Engineer: How does a nanobody grip a patch of strands where greasy side chains sit among charges of both signs? The target is a cupin domain protein from Rhizobium.

Target sequence: MKSVVGMLGLFALSISSAQAQSQVVVTPVTKADVTVSGQPIALPTDNPEVTVSVYEIPPGAKLSQHRHQYPRYGYVLSGKLRVTNMDTGSVTDLGVGGFIVEALGQWHYGENPGTEALKLLVIDQAPKGVVNMEPKK

Starting nanobody: EVQLVESGGGLVQAGESLRLSCAASGSTLSGKTVGWYRQPPGKQREGVAAIIADEFLYYAESVKGRFAISKANAKNTVYLQMNSLRPEDTAVYYCKVVGLVPDYWGQGTQVTVSS

The two are predicted to dock like this:
């Protein structure tokens, strides 16, 4: 038994840490088939286009009320996001690494309740040429 | 790579107006979050105004009603119209385009408002 350990003495630098350097790590973030308000996700089937934007929202700032009829996703890169749904009354709070499937056709607004800038990755899936944002008057 | 060049700064009297320009190259500004920041003497850089992904506007409370941000996508240029200038508006003004990593900054343009 001890002789097998002696043969691996020159290989010892290969066992305890090498696996971490040579392996891909996949960390799940989210999986969803409904929006944050429980609606089915409805993807555009006619002439779809993906648009990716980065928001920066100062501390304490609120964005104006709006809605969108096609899928919009948000991922918090830094800071804190609060989304208030005006139709349902629900409030969703997300920190760094938080992901949201935004409500379809429901009036809502986002704000930065934190003391640091909020950086938010925003992804739209809408038909080409469609503006996927309707501001509330 | 995005490059930003500010212009239009200078020395003016209190109550006067200036228009800053920020010309972008290496990427289109359409759909992007762009803004103006300023660094007053001896202070940290602070946000002034922004166009967030062509969907929302932001103004700092100290400049609301006096400053107006706009973007001309055909010229790939962002503007800051500064009206009713005050001595406390004295700063180096910077244009910023928000990126994933990193953000892109201009070199700055000096605005000095004398009383």
């Amino acid at each position: 038994m001890k002789s097998v350990v002696g043969m691996l003495g020159l290989f010892a630098l290969s066992i305890s840490s090498a696996q971490a350097q040579s392996q891909v790590v996949v960390t799940p973030v989210t999986k969803a088939d409904v929006t944050v308000s429980g609606q089915p996700i409805a993807l555009p089937t006619d002439n779809p286009e993906v648009t990716v934007s980065v928001y920066e929202i100062p501390p304490g700032a609120k964005l104006s009320q709006h809605r969108h009829q096609y899928p919009r996703y948000g991922y918090v890169l830094s800071g804190k996001l609060r989304v208030t749904n005006m139709d349902t009354g629900s409030v969703t709070d997300l920190g760094v690494g938080g992901f949201i499937v935004e409500a379809l056709g429901q009036w809502h607004y986002g704000e930065n309740p934190g003391t640091e800038a909020l950086k938010l990755l925003v992804i739209d899936q809408a038909p080409k040429g469609v503006v996927n944002m309707e501001p509330k008057k | 790579e995005v490059q930003l060049v500010e212009s239009g700064g200078g020395l003016v009297q209190a109550g006067e107006s200036l228009r800053l320009s920020c010309a972008a190259s290496g990427s289109t500004l359409s759909g992007k979050t762009v803004g103006w920041y300023r660094q007053p003497p001896g202070k940290q850089r602070e946000g002034v105004a922004a166009i967030i992904a062509d969907e929302f506007l932001y103004y700092a409370e100290s400049v609301k009603g006096r400053f107006a941000i706009s973007k001309a996508n055909a010229k790939n240029t962002v503007y800051l119209q500064m009206n009713s200038l005050r001595p406390e508006d004295t700063a180096v003004y910077y244009c910023k385009v928000v990126g994933l990593v990193p953000d892109y900054w201009g070199q700055g343009t000096q605005v000095t408002v004398s009383s």

Analyst: It has to cover the nonpolar surface while giving buried polar groups a partner. Every structure and outcome here comes from prediction, with no binding measured. Numbering is sequential along each chain, not by an antibody scheme. Each mutant is compared with the reference, the best design so far, and mutations are always in the binder.

Engineer: Which way does affinity move with Glu55→Lys, Phe56→His and Lys96→Arg?

Analyst: Sharply downward, by prediction, with no reliable pose. In the reference, CDR2's Glu55 forms a salt bridge with target Arg72, Phe56 rests against target Tyr55, Leu63 and His66, and CDR3's Lys96 pairs with target Glu56. Lysine would face Arg72 with a like charge, a plausible cause, though all three changed together.

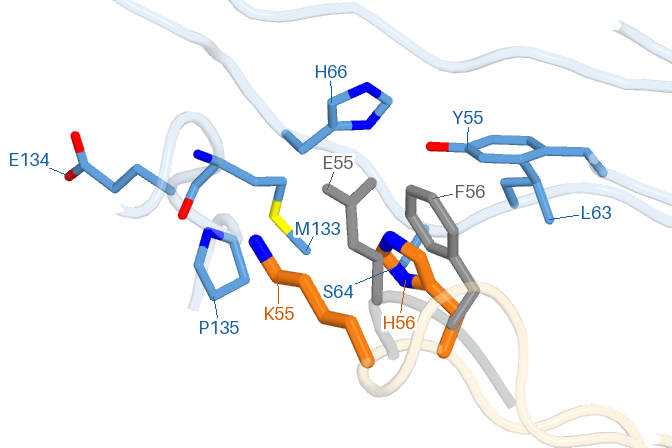
Phe56→His and Glu55→Lys laid onto the reference pose near target Tyr55, Leu63 and His66, with old side chains gray, new ones orange and target residues blue. The close-ups each come from a single predicted structure, whose polar contacts are dashed; the discussion ignores those that don't recur across predictions.

Engineer: True or false: with Ile52→Val, Glu55→Asp and Asp103→Leu, the binder no longer binds as well as the reference.

Analyst: True, predicted binding is far weaker, and its placement is uncertain. Ile52 in CDR2 lies against target Tyr55, to which Glu55 also hydrogen-bonds; shorter replacements may fall short. Leucine in CDR3 cannot keep Asp103's salt bridge to target Lys119.

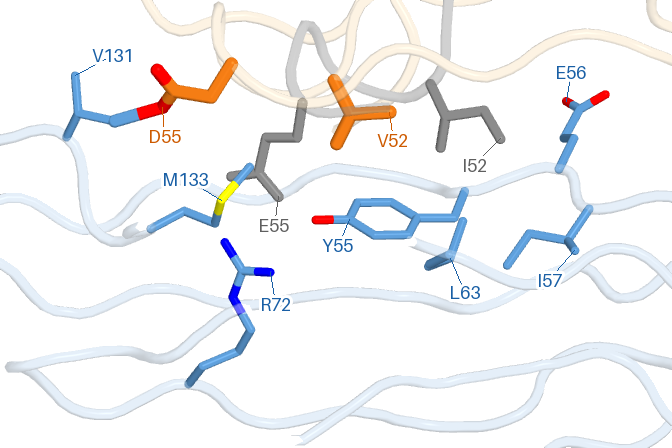
Glu55→Asp and Ile52→Val near target Tyr55, Leu63 and Arg72.

Engineer: Do Ala53→Thr, Glu55→Val and Val98→Glu strengthen binding?

Analyst: No, modelled binding gets much weaker, without a dependable pose. Ala53 in CDR2 touches target Tyr55, and Val98 in CDR3 sits against target Val54 and Glu56. Glutamate at 98 would put acid beside acid, while valine at 55 gives up the pairing with target Arg72.

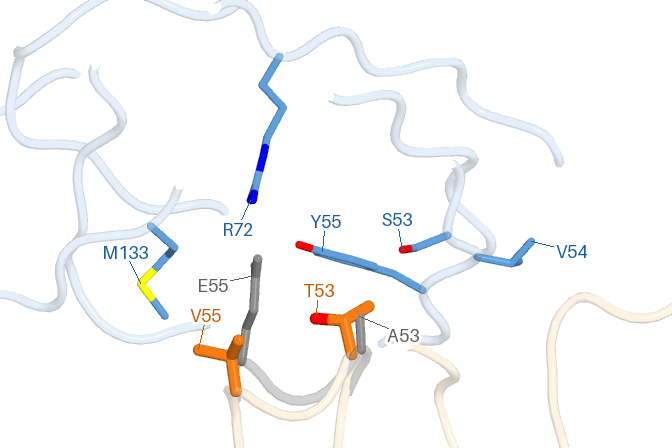
Glu55→Val and Ala53→Thr laid onto the reference pose near target Tyr55, Arg72 and Met133.

Engineer: Where does affinity go with Leu29→Ile, Ala53→Gly and Val98→Leu?

Analyst: Far down in the prediction, and the docking is unresolved. Leu29 in CDR1 has no lasting target contact. Glycine removes the methyl that meets target Tyr55, and leucine changes the shape presented to target Val54. Either could spoil a close fit.

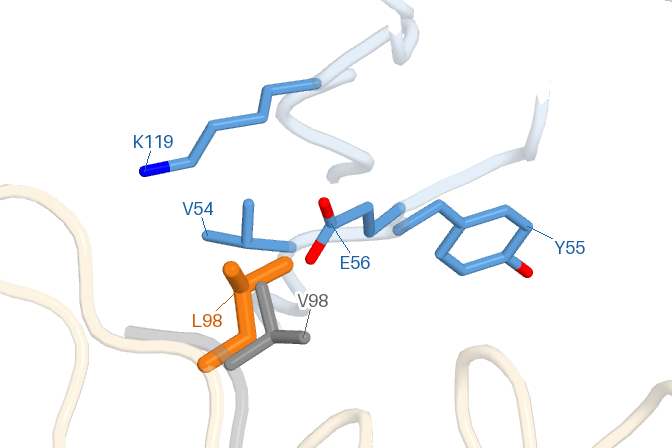
Val98→Leu near target Val54, Glu56 and Lys119.

Engineer: True or false: Val98→Ile, Gly99→Ala and Asp103→Tyr leave the binder weaker than the reference.

Analyst: True, it is expected to bind far less well, with no trustworthy pose. Gly99 in CDR3 hydrogen-bonds through its backbone to target Lys119, the residue Asp103 pairs with. Tyrosine removes that charge pairing, and the other mutations add bulk nearby.

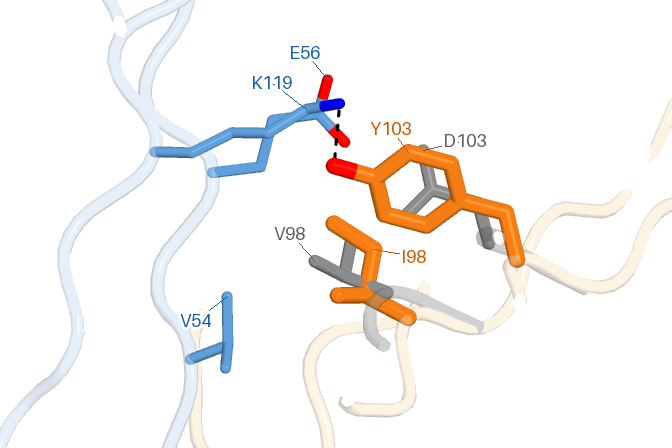
Val98→Ile and Asp103→Tyr near target Val54, Glu56 and Lys119.

Engineer: Is binding stronger with Thr33→Tyr, Ile52→Val and Gly99→Asn?

Analyst: No, the prediction is much weaker and settles on no clear arrangement. Thr33 in CDR1 hydrogen-bonds to the backbone of target Val54. Tyrosine carries its hydroxyl much farther out, so it probably cannot substitute, though the other mutations may contribute.

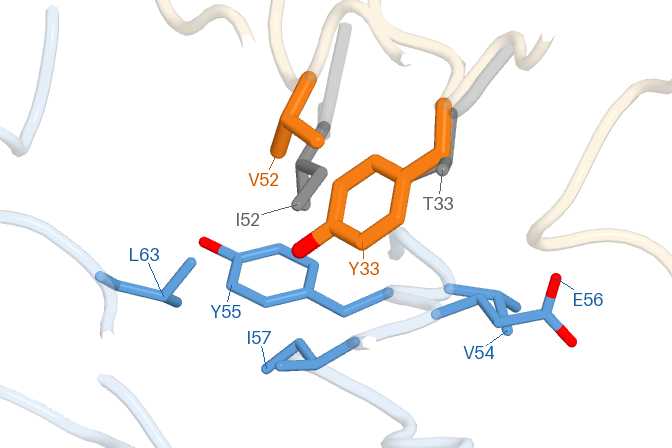
Thr33→Tyr and Ile52→Val laid onto the reference pose near target Val54, Tyr55 and Glu56.

Engineer: Which direction does affinity take with Ile52→Val, Tyr58→Ser and Gly99→Ile?

Analyst: Steeply downward, as computed, with the pose in doubt. Tyr58 in CDR2 covers target Pro58 and Ala61. Aromatic rings stack well on proline, and serine offers little such surface. Isoleucine may also constrain the backbone at 99.

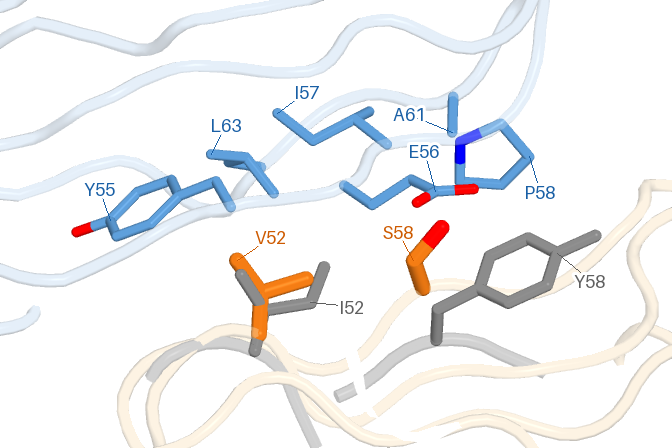
Ile52→Val and Tyr58→Ser near target Tyr55, Pro58 and Ala61.

Engineer: True or false: with Val98→Ile, Gly99→Arg and Leu100→Gly, binding falls below the reference.

Analyst: True, far below in the model. Ile98 keeps valine's contacts with target Val54 and Glu56. Arg99 only grazes Val54, and the backbone bond to target Lys119 shifts to Gly100, which loses leucine's packing on Val54. That lost cover, or a positive charge near Lys119, could explain it.

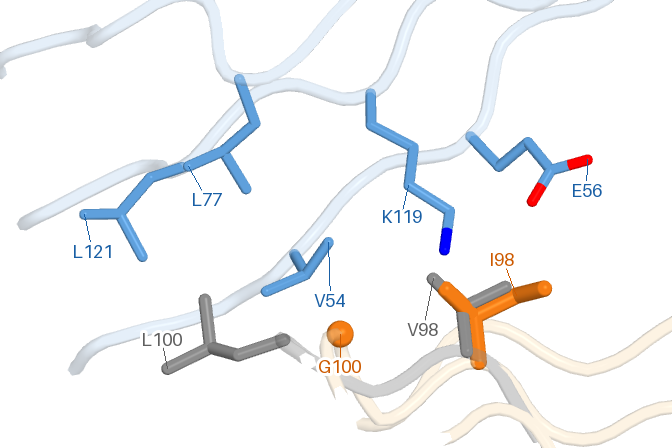
Val98→Ile and Leu100→Gly near target Val54, Lys119 and Leu121.

Engineer: Do Ala53→Gly, Tyr58→Trp and Val98→Leu tighten binding?

Analyst: No, predicted binding is much weaker, and no pose is convincing. Ala53→Gly and Val98→Leu, at the contacts with target Tyr55 and Val54, already appeared together in a poor mutant. This therefore says little about tryptophan beside target Pro58.

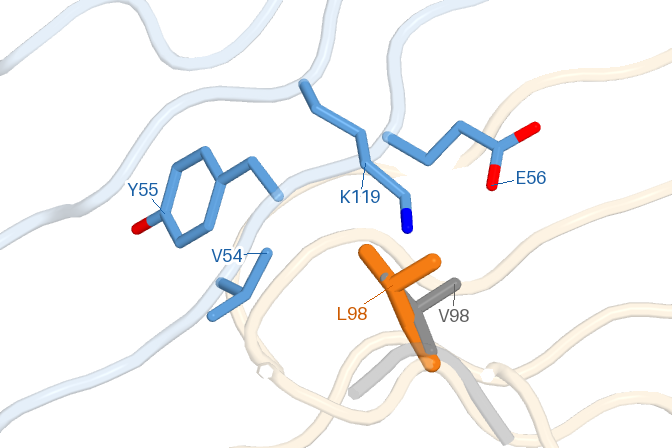
Val98→Leu beside target Val54, Tyr55 and Glu56.

Engineer: How does affinity move with Thr33→Ile, Ile52→Arg and Tyr58→Phe?

Analyst: The computed affinity drops a long way, and the placement is unreliable. Isoleucine lacks the hydroxyl Thr33 offers the target backbone, and arginine brings charge to a nonpolar contact with target Tyr55. Phenylalanine keeps a ring for target Pro58, so it seems the mildest change.

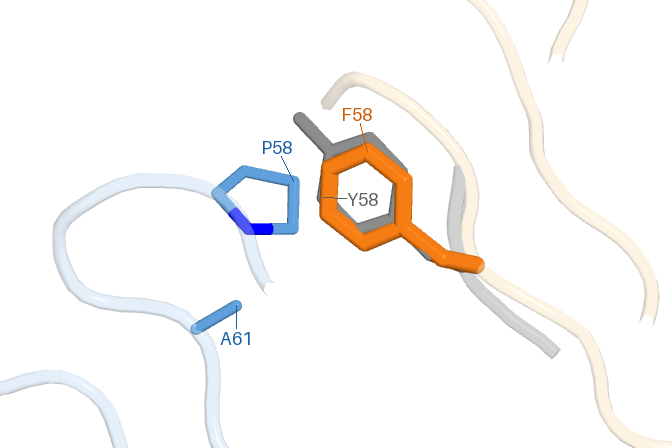
Tyr58→Phe laid onto the reference pose near target Pro58 and Ala61.

Engineer: True or false: with Tyr58→Trp, Gly99→Asp and Leu100→Ile, the binder no longer matches the reference.

Analyst: False; it is predicted to bind better, and becomes the reference with all three mutations. Trp58 covers target Pro58 and Ala61 with a broader ring. Asp99 keeps the backbone bond to target Lys119, while Ile100 retains the packing on target Val54 and adds its own backbone bond to Lys119. Any of these could help; none is isolated.

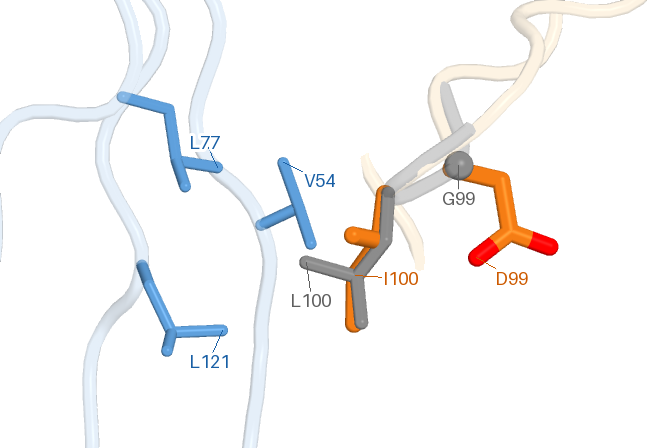
Leu100→Ile and Gly99→Asp near target Val54, Leu77 and Leu121.

Engineer: Do Asp99→Gly, Val101→Ile and Pro102→Arg strengthen binding?

Analyst: Yes, modelled binding strengthens, and this mutant becomes the reference. Gly99 keeps the backbone bond to target Lys119, so that bond needs no aspartate. Ile100 loses its bond to Lys119 and now lies against target Leu121 as well as Val54. CDR3 positions 101 and 102 make no steady target contact before or after. Their own contacts don't explain the gain; a change in loop shape might.

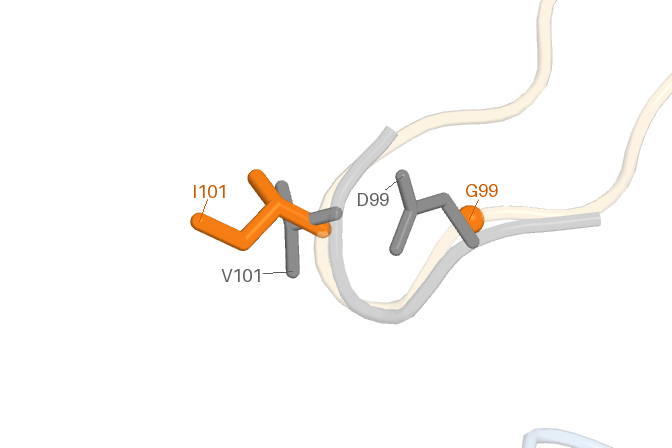
Asp99→Gly and Val101→Ile, with no target residue close enough to be drawn.

Engineer: Which way does affinity go with Thr33→Lys, Ile52→Lys and Ala53→Gln?

Analyst: Strongly downward in the prediction, with no credible pose. Long polar side chains replace the compact ones that meet the target's Val54 backbone and Tyr55 ring. Crowding and buried charge are both plausible costs.

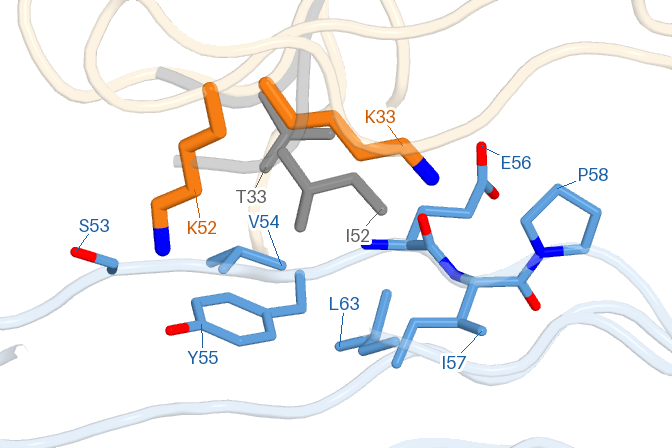
Ile52→Lys and Thr33→Lys laid onto the reference pose near target Val54, Tyr55 and Leu63.

Engineer: True or false: Ile52→Leu, Phe56→Ile and Gly99→Asn make binding worse than the reference.

Analyst: True, far worse as modelled. Leu52 reaches target Leu63 as well as Tyr55, Asn99 keeps the bond to target Lys119, and Trp58 picks up target Ala61. But Ile56 misses target His66, which phenylalanine reached, and Ile100 leaves target Leu121. The new contacts apparently don't make up for those lost.

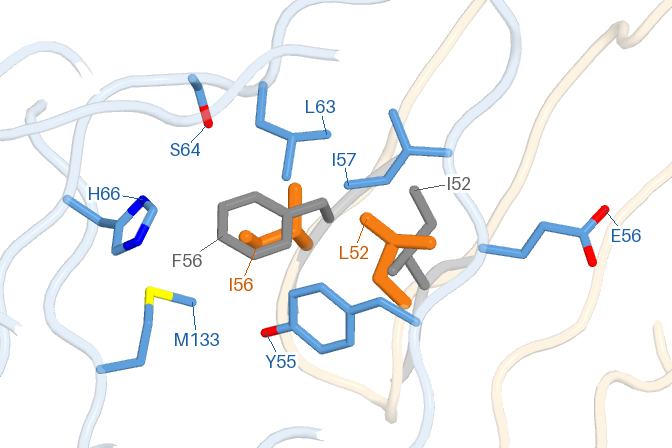
Phe56→Ile and Ile52→Leu near target Tyr55, Leu63 and His66.

Engineer: Does binding improve with Ala53→Gly, Phe56→Gln and Val98→Trp?

Analyst: No, it is expected to be much weaker, and the pose is uncertain. Glycine and glutamine take nonpolar surface away from target Tyr55, while tryptophan may be too large for valine's place against target Val54 and Glu56.

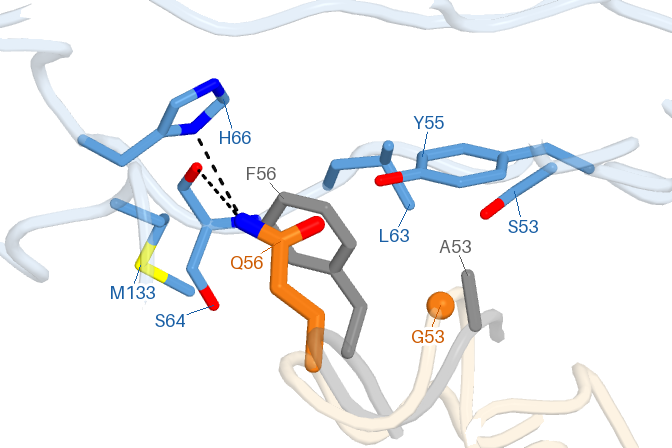
Phe56→Gln and Ala53→Gly near target Tyr55, Leu63 and His66.

Engineer: What happens to affinity with Val98→Leu, Gly99→Arg and Ile100→Leu?

Analyst: Predicted affinity falls far. Leu98 still meets target Val54 and Glu56, and Trp58 gains target Ala61. However, Arg99 loses the bond to target Lys119, as it did earlier, and Leu100 merely brushes Val54, where isoleucine covered it and target Leu121. The CDR3 tip seems to lose its seat.

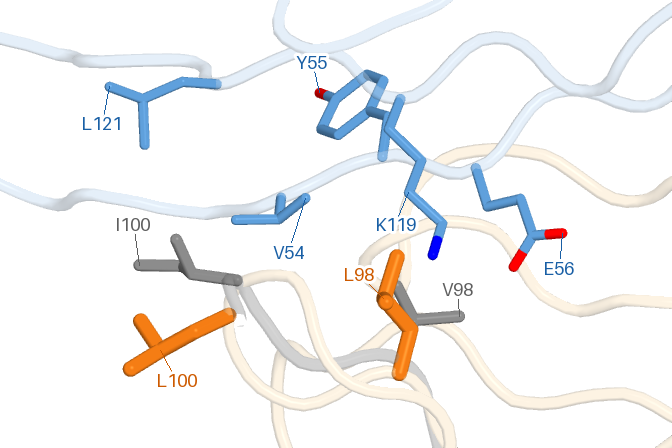
Val98→Leu and Ile100→Leu near target Val54, Lys119 and Leu121.

Engineer: True or false: with Ala53→Pro, Val98→Leu and Ile100→Leu, the binder holds on less well than the reference.

Analyst: True, much less well by prediction, with no secure pose. Proline could distort CDR2 beside target Tyr55, and the leucines again replace beta-branched side chains on target Val54. The blame cannot be divided.

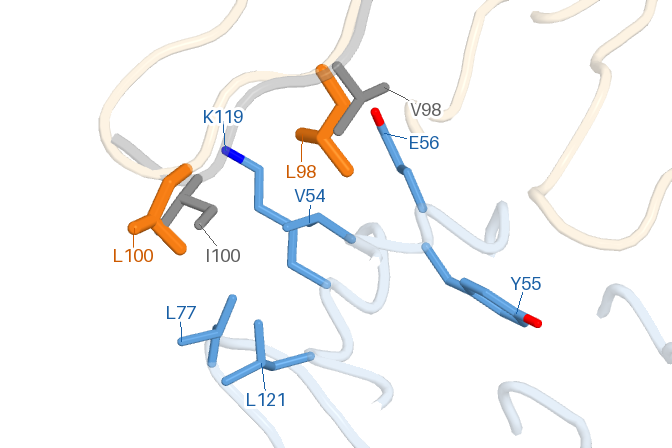
Val98→Leu and Ile100→Leu beside target Val54, Glu56 and Leu121.

Engineer: Which design is best overall?

Analyst: The current reference, carrying Tyr58→Trp, Leu100→Ile, Val101→Ile and Pro102→Arg, with position 99 back at glycine. Its interface is confidently modelled, and its predicted binding is far better than the start's.

Final sequence: EVQLVESGGGLVQAGESLRLSCAASGSTLSGKTVGWYRQPPGKQREGVAAIIADEFLWYAESVKGRFAISKANAKNTVYLQMNSLRPEDTAVYYCKVVGIIRDYWGQGTQVTVSS

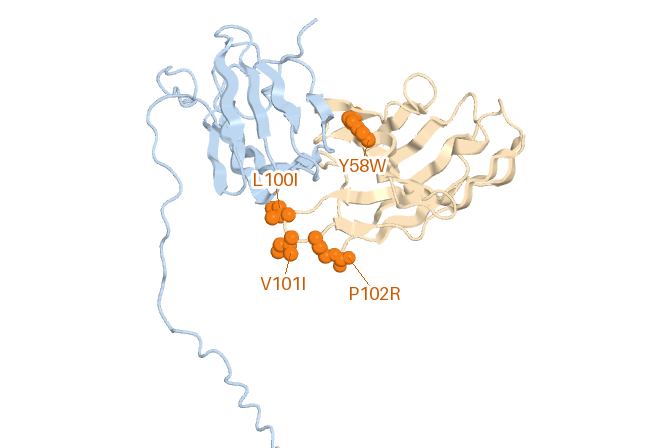
The whole final complex, with the target pale blue, the binder pale orange and side chains that differ from the start as orange spheres.

Engineer: So what does this target want from a binder?

Analyst: The predictions favor a close fit along the strand bearing its Val54, Tyr55 and Glu56. On the binder, that means a small hydrogen-bonding Thr33, nonpolar Ile52 and Ala53 against target Tyr55, and aromatic rings at 56, reaching target Leu63 and His66, and at 58, over target Pro58. In CDR3 they favor compact, branched Val98 and Ile100 on target Val54, with a backbone at 99 able to bond to target Lys119.

The favored designs also keep the binder's polar pairings: Glu55 with target Arg72, Lys96 and framework Tyr37 with target Glu56, and Asp103 with target Lys119. These persist even though Glu55 lies near target Asp124 and Asp103 near target Glu56.

The predictions argue against breaking those pairs, putting long or charged side chains at 33, 52 or 53, removing either ring, or placing arginine at 99. Even conservative swaps at 52 and 98 appear only in much poorer mutants. Because mutations always come in groups, these preferences remain inferences about each position.